The target was a blue (type 1) copper domain-containing protein from Prochlorococcus.

Target sequence: MRSLLLLPLLLGFSFPANAKSETYFIDVSAESIENYILSGKDKNGSVSGNDPTVTVNKGDTIVFNVDAFSHPFYIKTEFSRGGGDQVTKGTLSGNPGTQDGKLSWNTTGVSAGKYYYVCSPHAPFGMGGSIIVE

Starting minibinder sequence: DELEEFLNKLKEGFVASYSENGDSFLFYKDGIYYIYEIDASGKSPISNTMIFEEDLILLLKKEPEYYKKFLEENQ

Structure prediction before any mutation:
Amino acid sequence: MRSLLLLPLLLGFSFPANAKSETYFIDVSAESIENYILSGKDKNGSVSGNDPTVTVNKGDTIVFNVDAFSHPFYIKTEFSRGGGDQVTKGTLSGNPGTQDGKLSWNTTGVSAGKYYYVCSPHAPFGMGGSIIVE
Amino acid sequence: DELEEFLNKLKEGFVASYSENGDSFLFYKDGIYYIYEIDASGKSPISNTMIFEEDLILLLKKEPEYYKKFLEENQ
């Protein structure tokens, strides 16, 4: 007698179970070997200036639009020289080490923590910054 | 000193590994120092980055074990 009323309630479900993922877009340029210049947004609002920290929630996607000749751009677990130590969790799309193009990181499945964007040849000069996944 | 000896080795035509992964190299050609990178993860473009000697010296002073190891290997 009461069981028939549950059917309409189930059909009315449209509430999200979790917060939705966001996609952030960040332009990347460089005027020196010491730092990138970023311009865009992250979860905290505006991202701008020299090697700023980029902060996202797990499950967000960051799209880096790189236009930085001589400054190959990587997303890494360590702040290191070369093409090694690239992130292995989540999904990278585009070309790691790009100097002119897109590199995207979908952070689904990425552990909360500190990661890096790095100019591989200029890492010893500190060229790059932190990516915080919360 | 050992830093000067290292730079002279590069000027003589030695190529130094610039990364532990074997995907990055430091060399001298025609008056210019270069950092040359191979994309170890795939088929990405090769990068070749010029560096001024004074900037290279500042970098090497931060990492003395790097060039000392090179000199040990190339005695």

All structures and changes in binding described here were predicted by a model, not measured.

The first mutant carried S47E, in the binder's third strand, where Ser47 only grazed target Pro72 and Gln99. The variant showed essentially unchanged predicted binding, and the starting design remained the incumbent. Glu47 made only marginal contact with target Gln99. Binder Thr49 and Met50 gained hydrogen bonds to the target while binder Tyr18 lost its hold on target Pro121, so gains and losses may have cancelled.

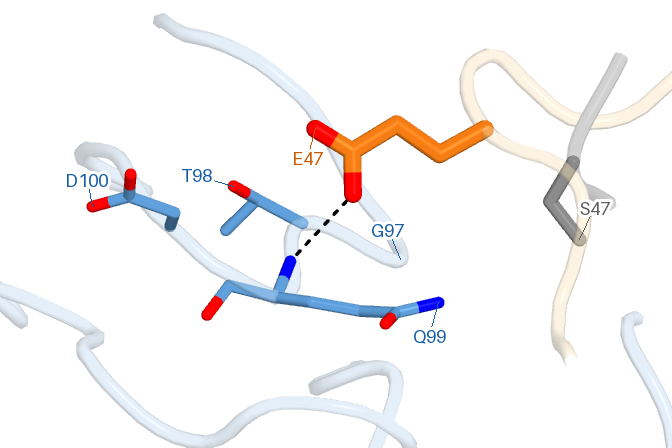
S47E, with the old side chain in gray, the new one in orange and target Gly97, Thr98, Gln99 and Asp100 in blue. The close-ups each come from a single predicted structure, whose polar contacts are dashed; a bond that most other predictions lack is treated as absent in the text.

E37L replaced a glutamate in the binder's second strand that hydrogen-bonded to target Ser120. According to the model, the mutation likely diminished binding, and it was not kept. No reliable pose emerged, but leucine has no side-chain group that can bond to a hydroxyl, which suggested that this site needed a polar partner.

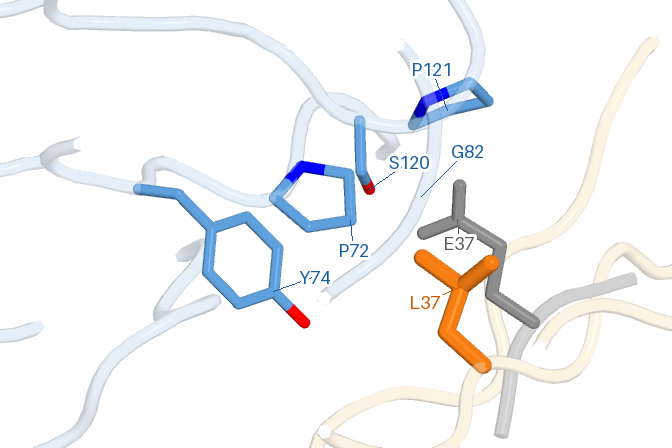
E37L beside target Pro72, Tyr74, Ser120 and Pro121.

E37D shortened the same glutamate, the partner of target Ser120, by one methylene group. The change was predicted to help binding, and this mutant became the incumbent. Asp37 kept the bond to Ser120 and also hydrogen-bonded to and packed against target Tyr74. Binder Ser24, Ile46 and Ser47 gained contacts with target Gly83, Tyr74 and Pro72, respectively. The shorter side chain probably let the carboxylate reach both hydroxyls while the neighboring strands settled closer.

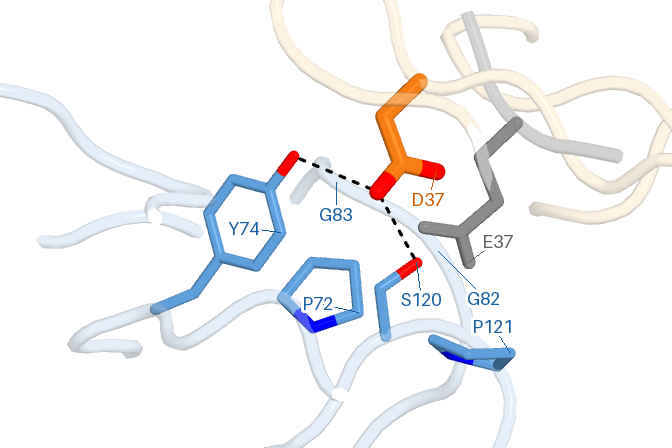
E37D with target Tyr74, Gly82, Gly83 and Ser120.

S24Y and L59W were introduced together. In the binder's first strand, Ser24 lay against target Gly82 and hydrogen-bonded to the Gly83 backbone; in its second helix, Leu59 rested on target His122, Pro124 and Phe125. The variant showed greatly reduced predicted binding and was discarded. It could not be placed on the target with confidence. Either aromatic ring may have been too bulky for its site, but their effects could not be separated.

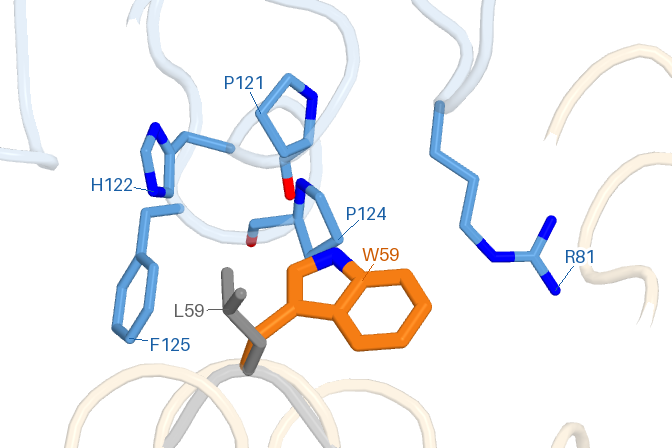
L59W with target Arg81, His122, Pro124 and Phe125.

D55W altered the binder's second helix where Asp55 leaned against target Ile33. This binder was expected to bind far less avidly than the incumbent and was dropped. Its pose was uncertain. Although a nonpolar side chain might seem a natural partner for isoleucine, there may have been no room for an indole ring.

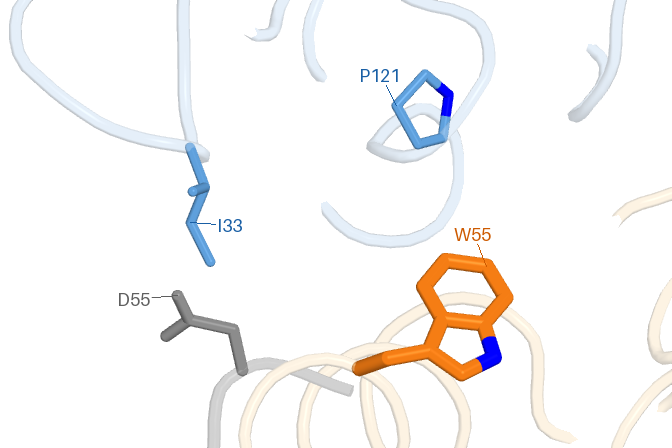
D55W near target Ile33 and Pro121.

N21H changed a binder loop residue, Asn21, that just brushed target Gly84 and Asp85. The model indicated impaired binding, and Asn21 was retained. His21 found no stable partner. Despite some new packing elsewhere, binder Tyr18 lost its contacts with target Pro121, and binder Ser24 lost its bond to target Gly83. The ring may have disturbed how the loop sat, although the contacts gave no clear cause.

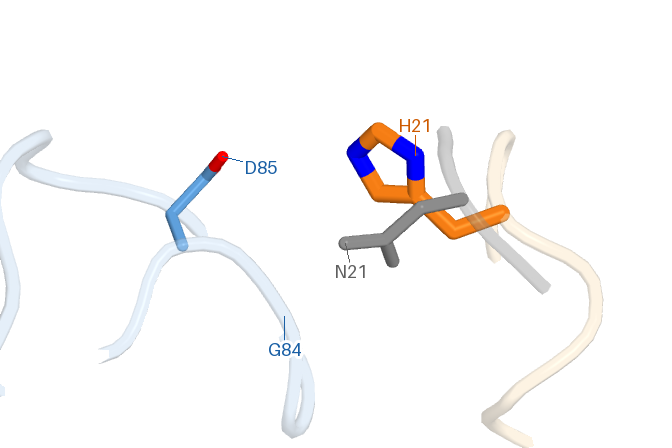
N21H near target Gly84 and Asp85.

E63K reversed the charge of binder Glu63, a loop residue that formed a salt bridge with target Arg81 and touched Pro124. The variant showed much poorer predicted binding and was set aside. No dependable model of the complex was obtained. Lysine presumably turned the attraction to Arg81 into repulsion between two positive charges.

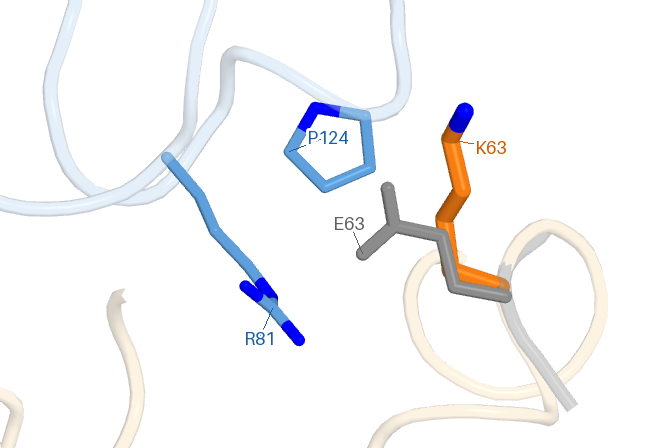
E63K with target Arg81 and Pro124.

D37S put a hydroxyl in place of the binder carboxylate that bonded to target Tyr74 and Ser120. By the model's account, the mutation likely diminished binding severely, so Asp37 stayed. The mutant had no well-defined pose. Polarity alone was evidently insufficient, perhaps because serine lacked the reach, charge and second oxygen needed to engage both target hydroxyls.

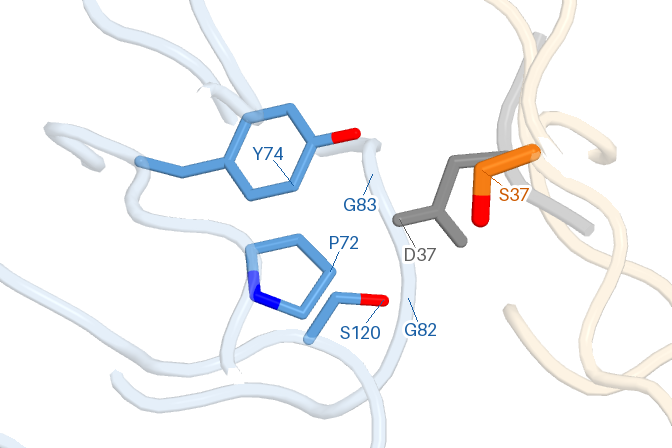
D37S beside target Pro72, Tyr74 and Ser120.

The next mutant combined E63A and Y66F. Binder Glu63 paired with target Arg81 and contacted Pro124, while Tyr66, in the binder's third helix, packed against the same arginine. The double change was computed to hurt binding and was not adopted. Ala63 made no lasting contact, and Phe66 scarcely reached Arg81. Loss of the salt bridge was a plausible cause, consistent with E63K, but removal of the tyrosine hydroxyl may also have contributed.

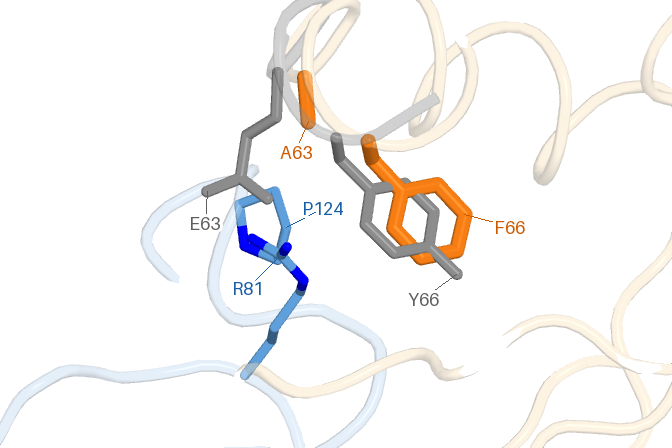
E63A and Y66F with target Arg81 and Pro124.

E20D and N48Y changed two peripheral binder residues: Glu20, in a loop, lightly touched target Arg81, and Asn48, in the third strand, lightly touched target Gln99. The variant showed reduced binding in the prediction, and neither mutation was kept. Asp20 remained marginal, whereas Tyr48 hydrogen-bonded to Gln99 through its backbone. Binder Ser47 and Met50 gained packing, but binder Leu59 lost target His122. The binder may have shifted unfavorably, though neither mutation could be singled out.

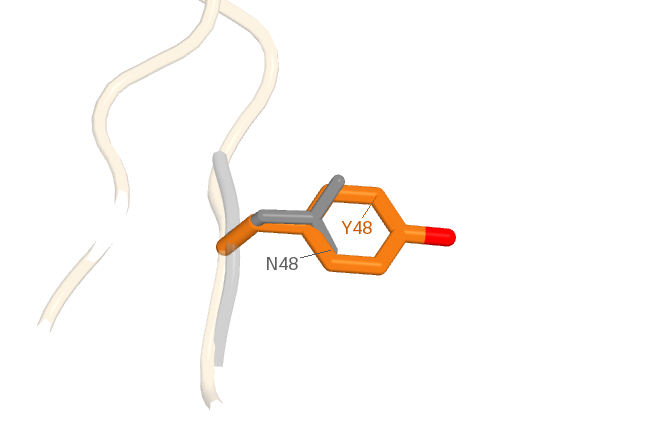
N48Y, with no target residue near enough to be drawn.

L59Y placed an aromatic ring where binder Leu59 met target His122, Pro124 and Phe125. This binder was expected to bind less avidly than the incumbent and was not pursued. Tyr59 kept Pro124 and Phe125 but lost His122. In addition, binder Glu63 lost its salt bridge to target Arg81, and binder Tyr66 no longer packed against that arginine. The larger, stiffer side chain probably pushed this part of the binder away from the target.

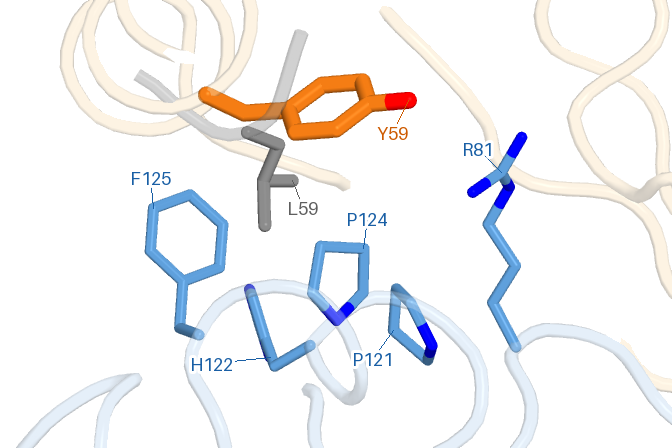
L59Y among target Arg81, His122, Pro124 and Phe125.

I46L exchanged isomers in the binder's third strand, where Ile46 lay against target Tyr74. The model indicated improved binding, and the mutant, which also carried E37D, became the incumbent. Leu46 still packed against Tyr74, and neighboring binder Ser47 gained a hydrogen bond to that tyrosine. Moving the branch point one carbon farther from the backbone may have let the strand fit the ring more closely.

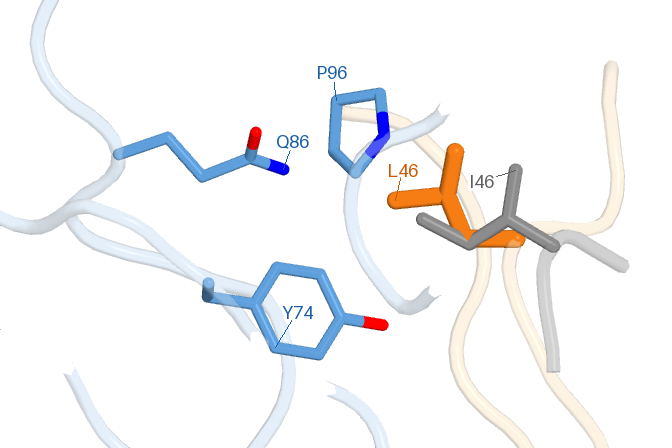
I46L with target Tyr74, Gln86 and Pro96.

D37Y replaced binder Asp37, which now contacted target Gly82 and Gly83 as well as bonding to Tyr74 and Ser120. The variant showed far poorer modelled binding and was rejected. Its position on the target was unresolved. Together with the leucine and serine mutants, this suggested a confined site that preferred a carboxylate and could not accommodate a phenol ring.

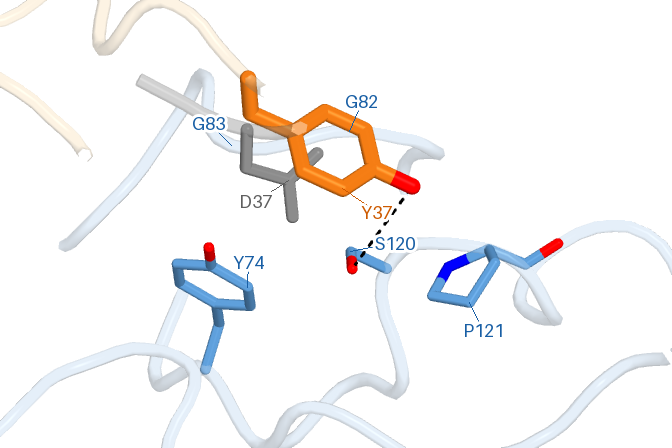
D37Y with target Tyr74, Gly82, Gly83 and Ser120.

L59M substituted an unbranched side chain for the binder leucine that contacted target His122, Pro124 and Phe125. In the model, the mutation likely enhanced binding, and it was carried forward. Met59 packed against target Pro121, His122 and Phe125. Binder Met50 gained contacts with target Phe69 and Ser70, and binder Leu58 with target Ile33, although binder Tyr18 released target Pro121. Flexible methionine may have followed this ring-lined surface more readily than a branched or aromatic residue.

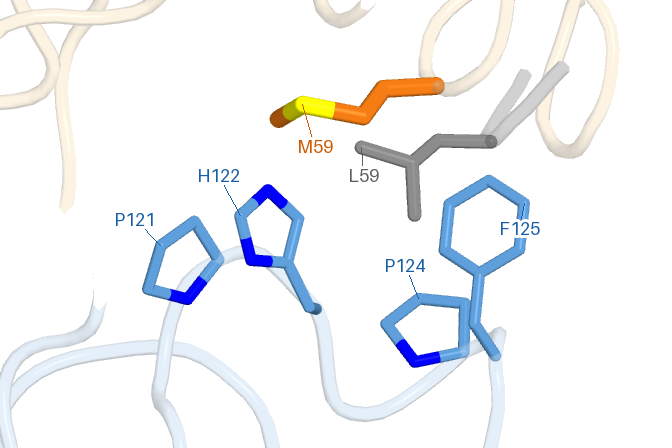
L59M among target Pro121, His122, Pro124 and Phe125.

N48Q lengthened binder Asn48, which only skimmed target Gln99. The change was predicted to hurt binding, and the incumbent stood. Gln48 formed a backbone hydrogen bond to Gln99, as Tyr48 had, and no other contact changed. The contacts did not explain the decline.

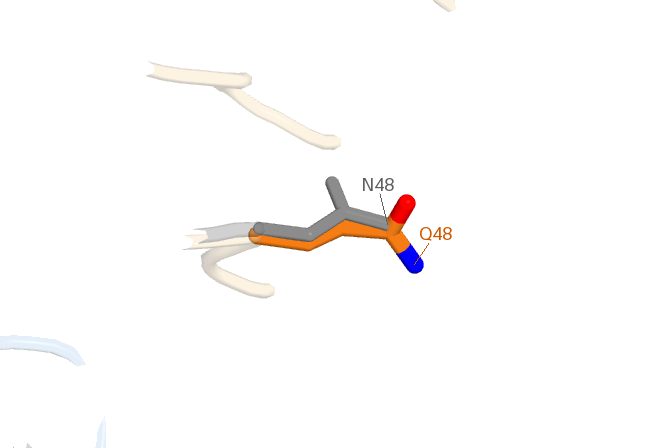
N48Q, with no target residue close enough to appear.

Y18V removed the ring of binder Tyr18, a loop residue that packed against target Arg81 and bonded to it through its own backbone. The variant showed improved predicted binding and became the incumbent. Val18 preserved both interactions. Nearby, binder Asn21 gained a hydrogen bond to target Asp85, binder Asp23 gained one to the target Gly83 backbone, and binder Ser24 met Arg81, while binder Ser47 and Met50 gave up contacts. The smaller side chain probably allowed the binder and target loops to close together.

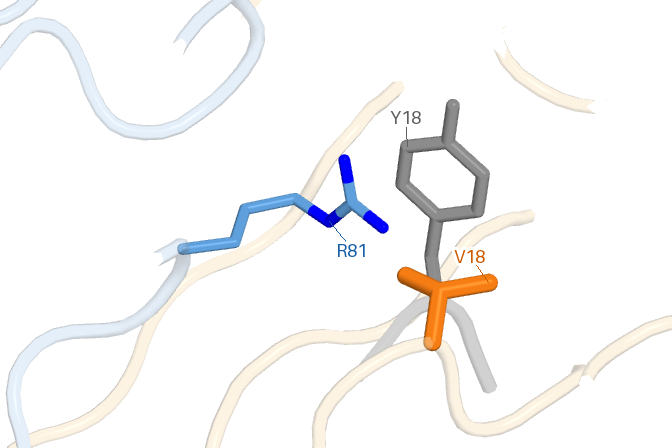
Y18V beside target Arg81.

D23T and I38V were made together. Binder loop residue Asp23 lay against target Gly82 and Gly84 and bonded to the backbone of Gly83 and Gly84; Ile38, in the binder's second strand, shared a main-chain hydrogen bond with Gly83. This binder was expected to bind more avidly than the incumbent and replaced it. All these bonds persisted, and Thr23 added packing against Gly83, which binder Leu46 no longer touched. Threonine's hydroxyl and methyl groups may have suited the exposed glycine backbone, but a contribution from Val38 could not be excluded.

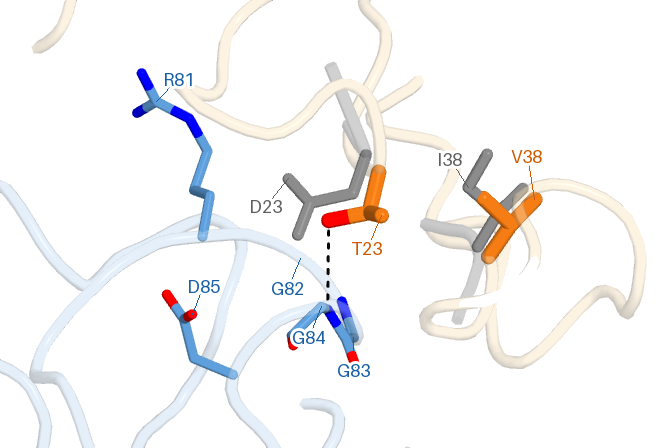
D23T and I38V along target Arg81, Gly82, Gly83, Gly84 and Asp85.

M59L returned leucine to binder position 59, where methionine by then contacted only target Pro124 and Phe125. The model indicated essentially unaltered binding, so Met59 was retained. Leu59 reached both residues and target His122, and binder Ser19 and Ile35 gained packing against target Arg81. The earlier advantage of methionine therefore seemed to depend on the surrounding sequence.

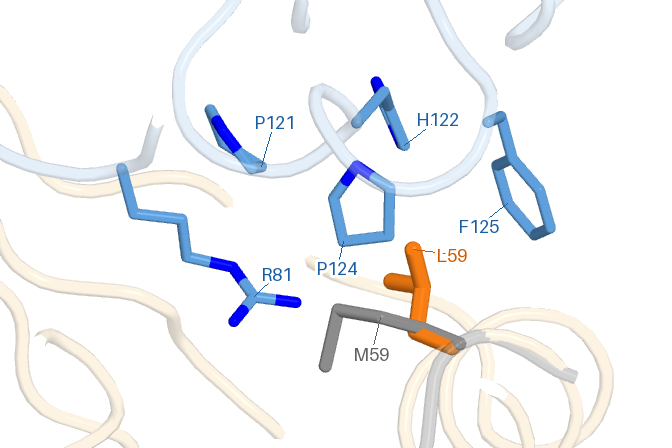
M59L among target Arg81, His122, Pro124 and Phe125.

The best design overall carried Y18V, D23T, E37D, I38V, I46L and L59M. Its interface was modelled with confidence, and its predicted binding was far better than that of the starting design.

Final minibinder sequence: DELEEFLNKLKEGFVASVSENGTSFLFYKDGIYYIYDVDASGKSPLSNTMIFEEDLILMLKKEPEYYKKFLEENQ

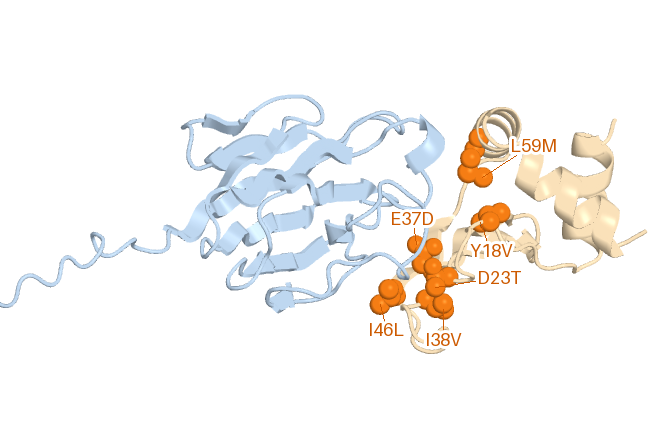
The final complex, with the target in pale blue, the binder in pale orange and side chains that differ from the start as orange spheres.

Taken together, the predictions favored a short carboxylate at binder position 37, bridging target Tyr74 and Ser120, with binder Leu46 and Ser47 engaging the same tyrosine. Along the target loop from Arg81 to Asp85, they favored compact binder residues: valine at 18, asparagine at 21 and threonine at 23, the last tested only alongside valine at 38, whose backbone bonded to target Gly83. Target Arg81 was best matched by glutamate at binder position 63, and target Pro124 and Phe125 by methionine or leucine at binder position 59.

The predictions argued against uncharged replacements at binder position 37, a positive charge at 63, and histidine at 21. They also disfavored large aromatic rings at 55 and 59, and possibly at 24, as well as lengthening Asn48. Every gain came from side chains of similar or smaller size at positions already touching the target, which suggested that this surface rewarded a closer fit more than added bulk.